# Designing a helical minibinder against ZapA

How can a small protein cover a long, oily surface while accommodating the charges along its borders? This was the problem posed by the cell division protein ZapA from Alphaproteobacteria, whose largely helical site was rich in leucine and edged with arginine and glutamate. A computer model judged predicted interfaces, so all structures and changes in binding here were calculated, not measured.

Target sequence: MAHVDIKVNGKAYTVTCEDGQEQRLTELAIYLDRHVAGLAETLGEIGEVRLLLLASLTLCDELFETRAELFSKSEAEKSDAQDEASALHLTEEQIELAVSRISTLTDRLRAAG

The starting binder had 63 residues in two helices: MSIFEIIRILPYPITIVAELLVSEMERQNDPESRREALAVLEFLRSATEEALREVREARRRRS

Here is the predicted structure of the unmutated complex.
């Protein structure tokens, strides 16, 4: 496991990632920071929790839109069926990991309170 | 935009938000904020689980 220092809305965080994923995580943090900064400029100081709530709603909306585009493009484009099957398999694995991690984090926070 | 480019932005940002939210709650140690954070985490999990179900269905249709 590796640790990456990122900065979102002016605050520093240390996030755990798999070895070799440090640069990818840094790029994703920049992407997230742009969403958060836009919300902060629009909404002013609303507190970190509410800001992260709104950022997460924005990302969830983007997740659903991206998934819809993935299946729509797959139907409209002449794609190799093997490439499409491989993409769906990789997507499933990554979503499974996300569900597991979010569940672990939720249980951790719930137990602490 | 190709399928492979789209894969790069699927659920990783949501996981990062979950990580940041828990880190912030552990730092603040505020019960009201903790309850709000739990609601956010449950929403994130639910949205991600729904995406998982739909990807699994899409894979079944292609098999």

Each candidate was made from, and compared with, the best design so far, called the current lead.

## 1. Val17Asp

With Val17Asp, predicted affinity stayed near that of the starting design, which remained the lead. Valine in the binder's first helix had packed against target Leu32 and Ser56. Aspartate kept both neighbours and formed hydrogen bonds to Ser56, including its backbone. Those bonds may have just repaid the cost of placing a charge beside leucine.

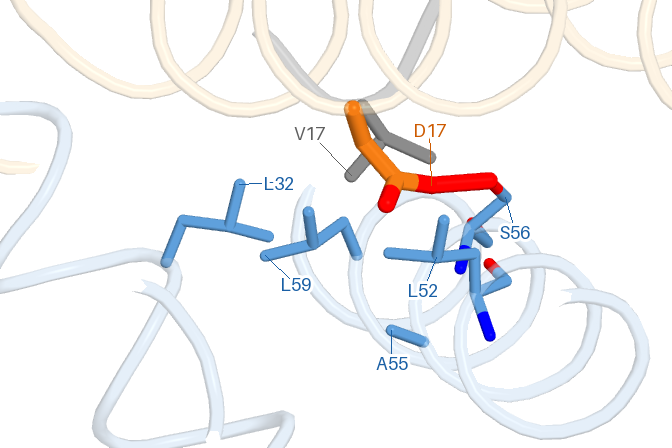
Val17Asp near target Leu32, Ser56 and Leu59, with the old side chain gray, the new one orange and target residues blue. The close-ups each come from a single predicted structure, whose polar contacts are dashed; the description keeps to bonds found in a majority of the models.

## 2. Ala51Met/Glu54Ala

Ala51Met/Glu54Ala had higher predicted affinity and became the current lead. In the second helix, Ala51 had scarcely reached the target, whereas methionine lay against target Leu63, Thr66 and Arg67. Binder position 54 still touched Arg67 but gave up its salt bridge. Filling space with a flexible nonpolar chain plausibly outweighed that loss, although neither substitution was tested alone.

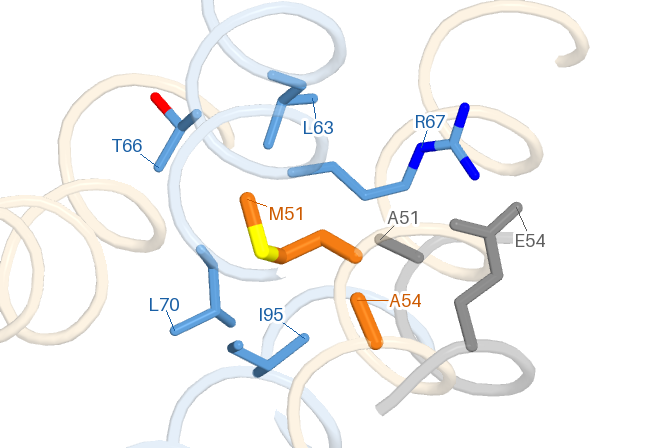
Ala51Met/Glu54Ala beside target Leu63, Thr66 and Arg67.

## 3. Ala37Asp

The Ala37Asp variant's predicted affinity fell sharply, and it was discarded. Alanine in the second helix had only grazed target Leu53 and Leu109. With aspartate, no reliable bound arrangement emerged, so there were no new contacts to interpret. A likely explanation was that a larger, charged group could neither fit nor stay hydrated between the leucines.

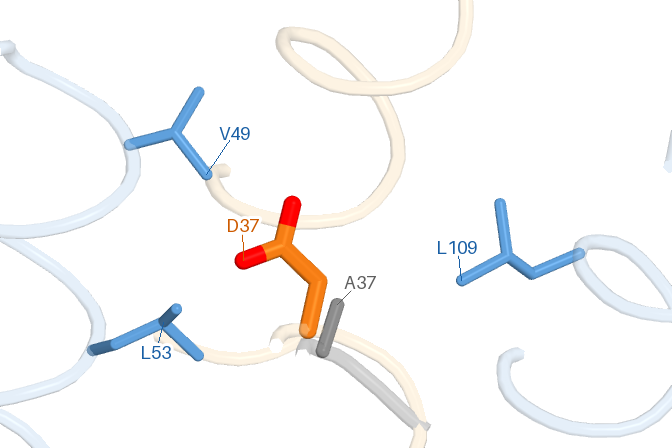
Ala37Asp with target Val49, Leu53 and Leu109.

## 4. Leu52Met

Leu52Met retained the lead's predicted affinity and was not adopted. The binder's leucine had rested on target Glu92, Ile95 and Glu96, and methionine kept the latter two. This partly polar patch apparently made little distinction between similarly sized nonpolar chains.

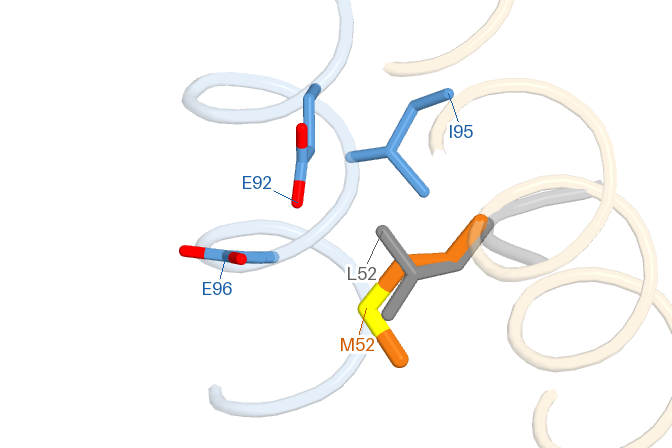
Leu52Met beside target Glu92, Ile95 and Glu96.

## 5. Ile9Thr/Arg62His

Predicted affinity was lower for Ile9Thr/Arg62His, so the lead stood. Binder Ile9 had packed on target Leu28, which threonine only brushed. Near the binder's C terminus, histidine replaced arginine's salt bridge to target Glu84 with a hydrogen bond, lost target Ser74, and met target Ala81 and Ala85. Reduced nonpolar contact, the lost charge pair, or both could have been responsible.

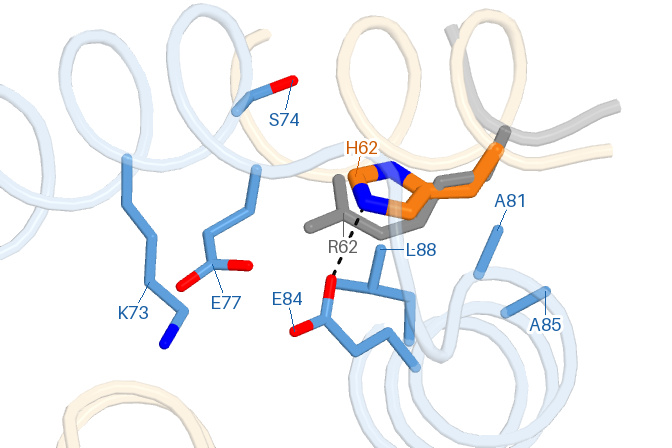
Arg62His among target Ser74, Ala81, Glu84 and Ala85.

## 6. Ile3Val/Glu24Ala/Arg59Ile

The Ile3Val/Glu24Ala/Arg59Ile variant's predicted affinity increased, making it the new lead. Binder Glu24 had paired with target Lys11 but also sat near the like charge of target Glu48. Alanine removed both interactions and packed on Glu48, which now formed a salt bridge with binder Arg27. Relief of repulsion was thus one possible contribution.

Binder Ile59 kept arginine's packing on target Leu88, His89 and Glu92 without its polar bonds. At binder position 3, valine traded target Thr66 for Leu70. The three effects could not be separated.

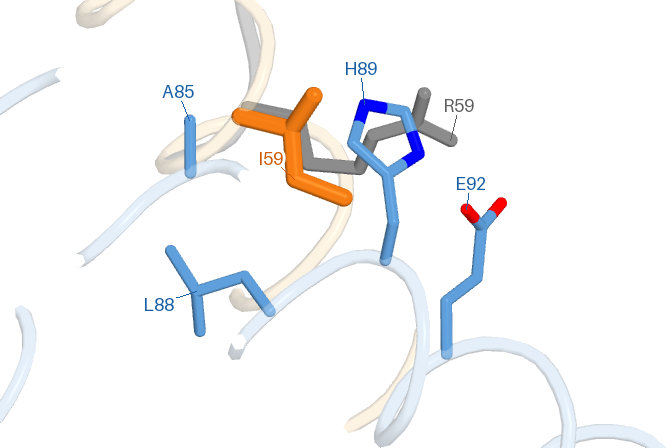
Arg59Ile against target Leu88, His89 and Glu92.

## 7. Thr48Leu

Thr48Leu left predicted affinity essentially unchanged and was set aside. Threonine in the second helix had touched target Val99, and leucine additionally reached Leu63, Ile95 and Ala98. That looked like a good hydrophobic match, but binder Val22, Val40 and Leu44 each lost a contact, perhaps offsetting it.

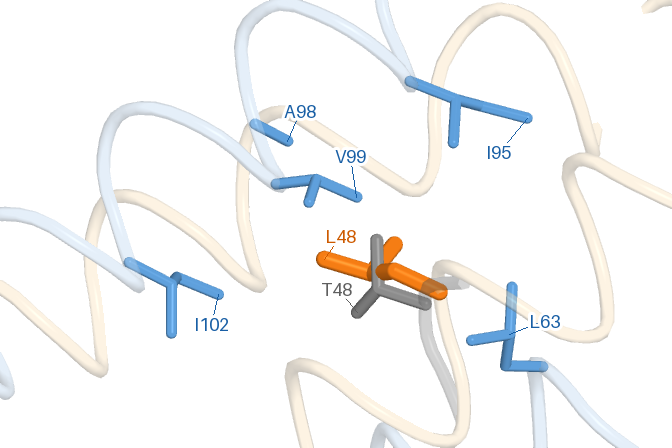
Thr48Leu among target Leu63, Ile95, Ala98 and Val99.

## 8. Leu44Asn

Predicted affinity was similar with Leu44Asn, and the lead was kept. Both side chains lay against target Cys60 and Ile102. A polar amide would ordinarily suit such neighbours less well than leucine, and the contacts did not explain the tolerance.

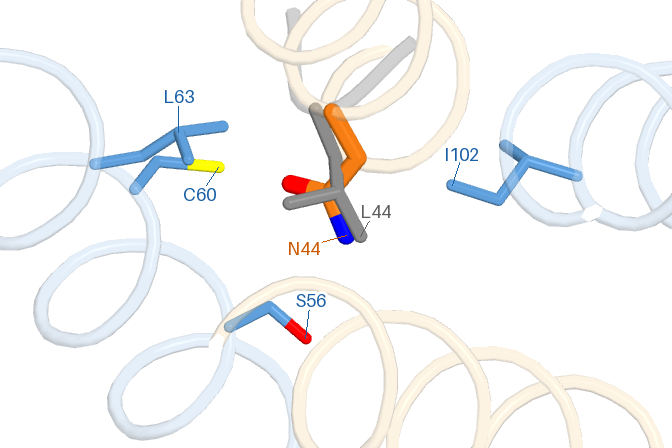
Leu44Asn near target Cys60 and Ile102.

## 9. Glu49Leu

The Glu49Leu variant maintained its predicted affinity and was not carried forward. Glutamate in the second helix had touched only target Val99, as did leucine. The position was probably too peripheral for extra hydrophobicity to pay.

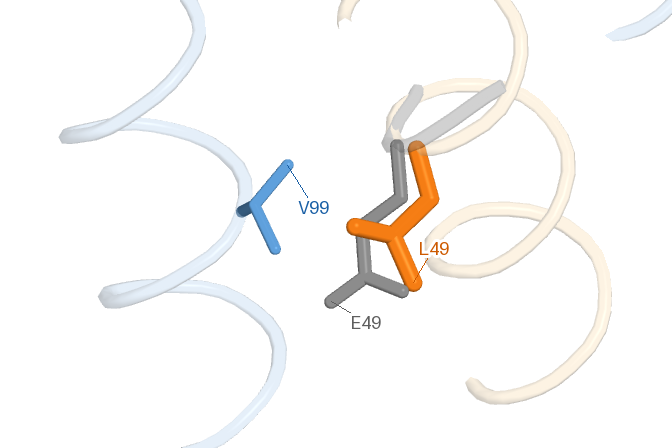
Glu49Leu beside target Val99.

## 10. Leu52Gly

Leu52Gly also held predicted affinity about level, leaving the lead in place. Removing the side chain reduced packing on target Glu92, Ile95 and Glu96 to a faint touch on Ile95. Together with the methionine result, this suggested that binder position 52 contributed little despite its contacts.

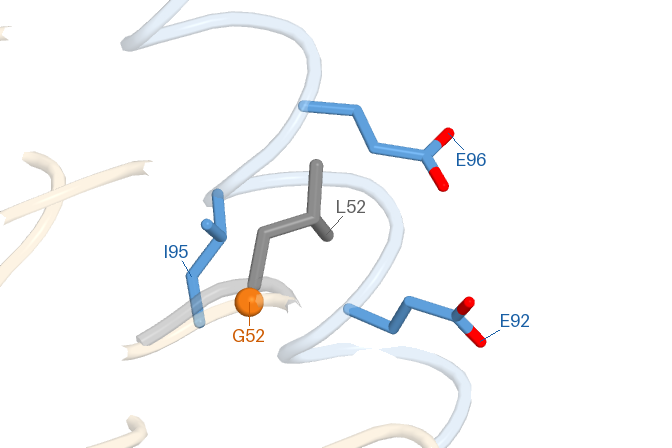
Leu52Gly with target Glu92, Ile95 and Glu96.

## 11. Val40Trp/Leu41Gln

Val40Trp/Leu41Gln had lower predicted affinity and was dropped. In the second helix, tryptophan met the same target residues as valine, Leu53 and Leu57, while glutamine, like leucine, met target Thr106. Contacts also disappeared from the binder's first helix. The bulky ring may have shifted the fit, but glutamine's polarity could equally have mattered.

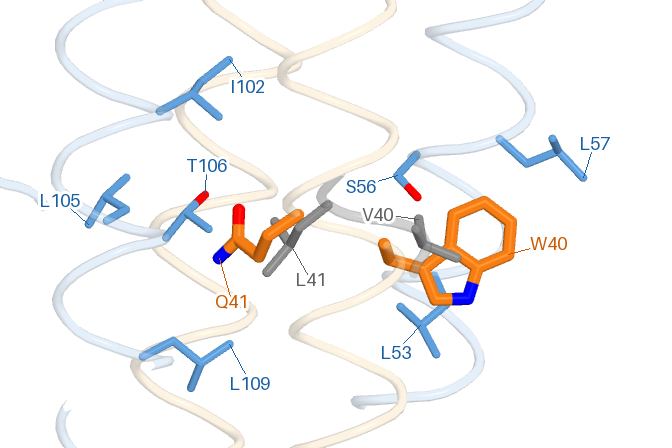
Val40Trp/Leu41Gln near target Leu53, Leu57 and Thr106.

## 12. Pro13Leu

The Pro13Leu variant's predicted affinity rose, and it became the lead. Proline had packed on target Tyr31 and Leu59, whereas leucine packed on Leu28 and Tyr31. Leucine suited these nonpolar neighbours and restored a backbone NH within the first helix. Either a better fit or a more regular helix could have helped.

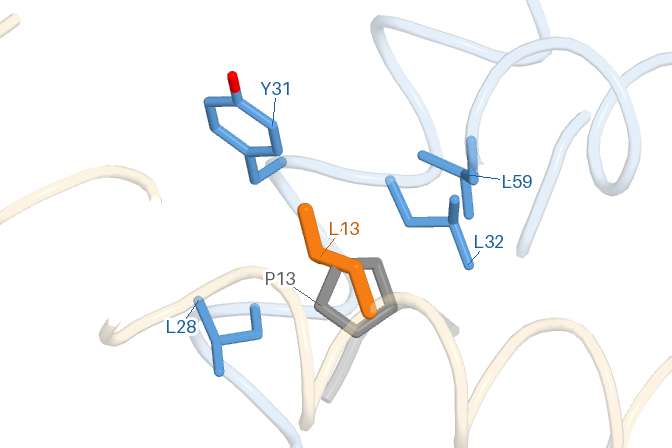
Pro13Leu among target Leu28, Tyr31 and Leu59.

## 13. Leu13Tyr

Leu13Tyr diminished predicted affinity, so leucine stayed. Tyrosine left target Leu28 and Tyr31 for Val8, Leu32 and Leu59, and formed hydrogen bonds to the target backbone at Leu32 and Asp33. Nearby binder Leu10 and Tyr12 lost contacts. The ring seemed too long for leucine's niche, and its new bonds did not make up the difference.

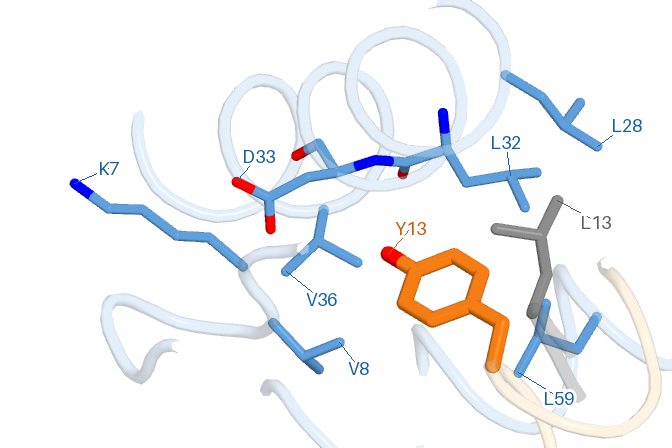
Leu13Tyr with target Val8, Leu28, Leu32, Asp33 and Leu59.

## 14. Leu44Met

Predicted affinity was higher with Leu44Met, which became the lead. Methionine kept target Cys60 and exchanged Ile102 for Ser56, while binder Leu41 regained target Thr106. Since asparagine had matched leucine here, hydrophobicity alone was an unlikely explanation. Methionine's longer, unbranched chain may simply have fitted better.

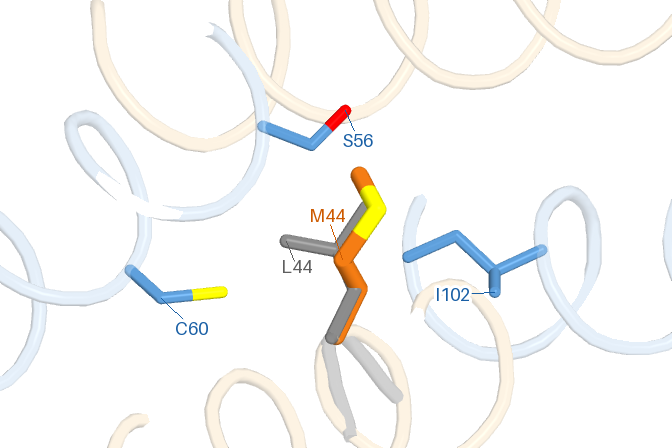
Leu44Met beside target Ser56, Cys60 and Ile102.

## 15. Pro11Ala/Ser23Gln/Met25Ala

The Pro11Ala/Ser23Gln/Met25Ala variant's predicted affinity increased, and all three substitutions were carried forward. Binder Ser23 had hardly reached a target strand, but glutamine packed on its Tyr13 and hydrogen-bonded to the backbone of Thr14. Binder Ala11 largely gave up proline's packing on target Gln94 and Ile95, and binder Ala25 kept target Leu109 while losing Val49. The new hydrogen bond and the removal of a helical proline were both plausible benefits, though neither was isolated.

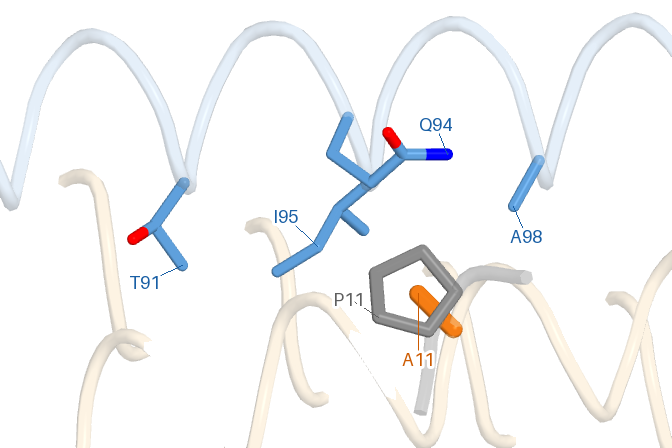
Pro11Ala near target Gln94, Ile95 and Ala98.

## 16. Tyr12Ser

Tyr12Ser retained about the same predicted affinity and was not adopted. The binder's tyrosine had lain against target Arg24 and Leu28, which serine only skimmed. The ring appeared dispensable, although new contacts by binder Ile6 and Glu36 may have masked a cost.

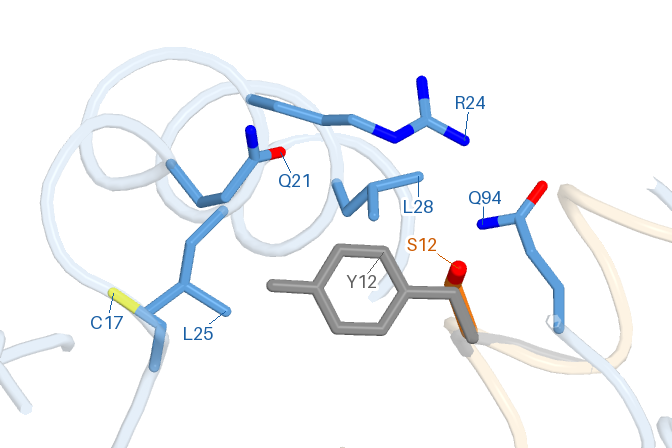
Tyr12Ser near target Arg24, Leu28 and Gln94.

## 17. Thr15Val/Arg27Ile/Thr48Met

Predicted affinity was similar for Thr15Val/Arg27Ile/Thr48Met, and the lead was unchanged. Binder Val15 kept threonine's contacts with target Ala98 and Arg101. Binder Ile27 lost arginine's salt bridge to target Glu48, backbone hydrogen bond to Ala12 and packing on Tyr13. Binder Met48 reached beyond target Val99 to Leu63, Ile95 and Ala98. Gains and losses might have cancelled, but leucine had made those same contacts without benefit.

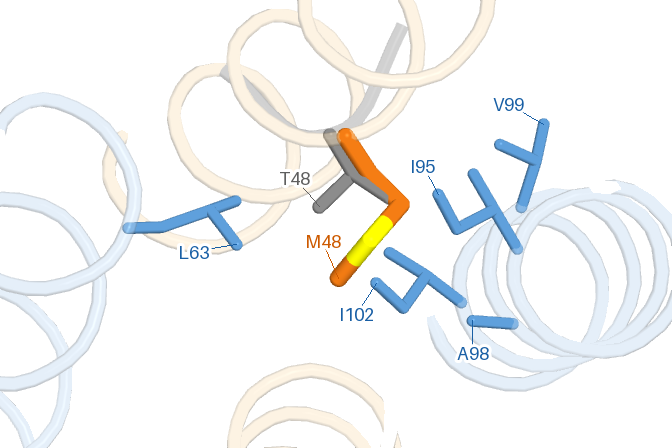
Thr48Met among target Leu63, Ile95, Ala98 and Val99.

## 18. Ile9Asp

The Ile9Asp variant's predicted affinity was maintained, and the lead stood. In this lead, binder Ile9 made only glancing contact with target Arg24 and Leu28. Aspartate formed a salt bridge with the former and packed on the latter. A charge pair at the edge probably earned little in competition with water.

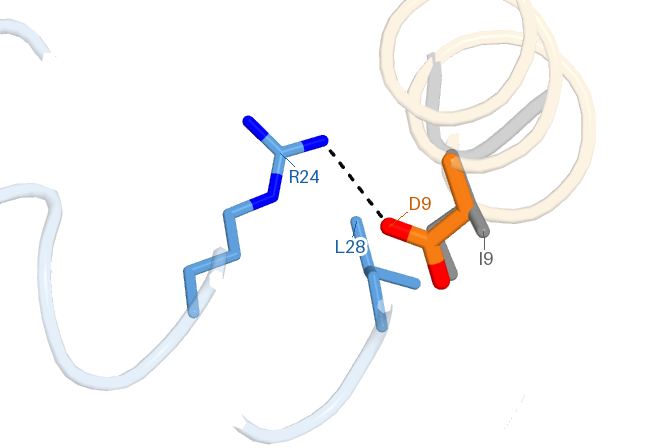
Ile9Asp beside target Arg24 and Leu28.

## The resulting design

Candidate 15 was the best overall, with a confidently modelled interface and predicted binding far stronger than at the start. It carried Ile3Val/Pro11Ala/Pro13Leu/Ser23Gln/Glu24Ala/Met25Ala/Leu44Met/Ala51Met/Glu54Ala/Arg59Ile.

Final sequence: MSVFEIIRILAYLITIVAELLVQAAERQNDPESRREALAVLEFMRSATEEMLRAVREAIRRRS

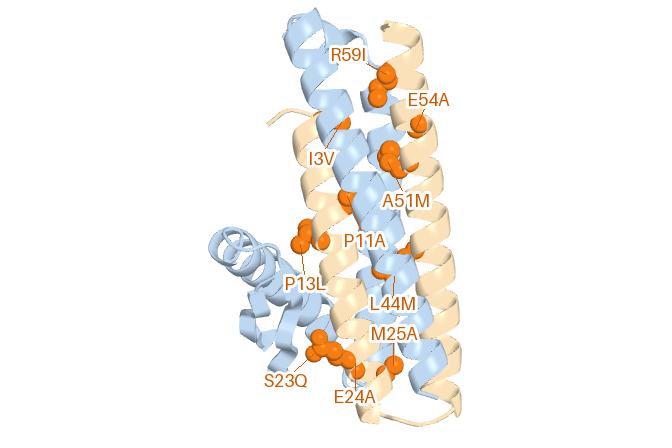
The final complex, with the target pale blue, the binder pale orange and side chains differing from the start shown as orange spheres.

## What ZapA wanted from a binder

The predictions favored a nonpolar centre built from side chains of the right shape. The clearest choices were leucine at binder position 13, against target Leu28, Tyr31 and Leu59, and methionine at 44, against target Ser56 and Cys60. Methionine at 51, over target Leu63 and Arg67, was favored in combination with alanine at 54. Binder Ile14, Ile16, Leu20 and Phe43 extended the modelled hydrophobic surface but were never varied.

Around the border, the favored design had glutamine at 23 reaching the target's strand backbone, alanine at 24 beside target Glu48, and isoleucine at 59 against target Leu88, each introduced as part of a group. It also kept salt bridges from binder Glu19, Glu26, Arg27, Glu36 and Arg62 to target Arg101, Arg108, Glu48, Arg50 and Glu84, respectively, although their individual worth was not established.

The predictions argued most strongly against aspartate at 37, where a small nonpolar residue seemed necessary. They also disfavored tyrosine at 13 and the pairs Val40Trp/Leu41Gln and Ile9Thr/Arg62His. Positions 12, 17, 48, 49 and 52, and position 9 when changed alone, tolerated the replacements tried without a predicted gain, so an added contact was not by itself a reason to expect tighter binding.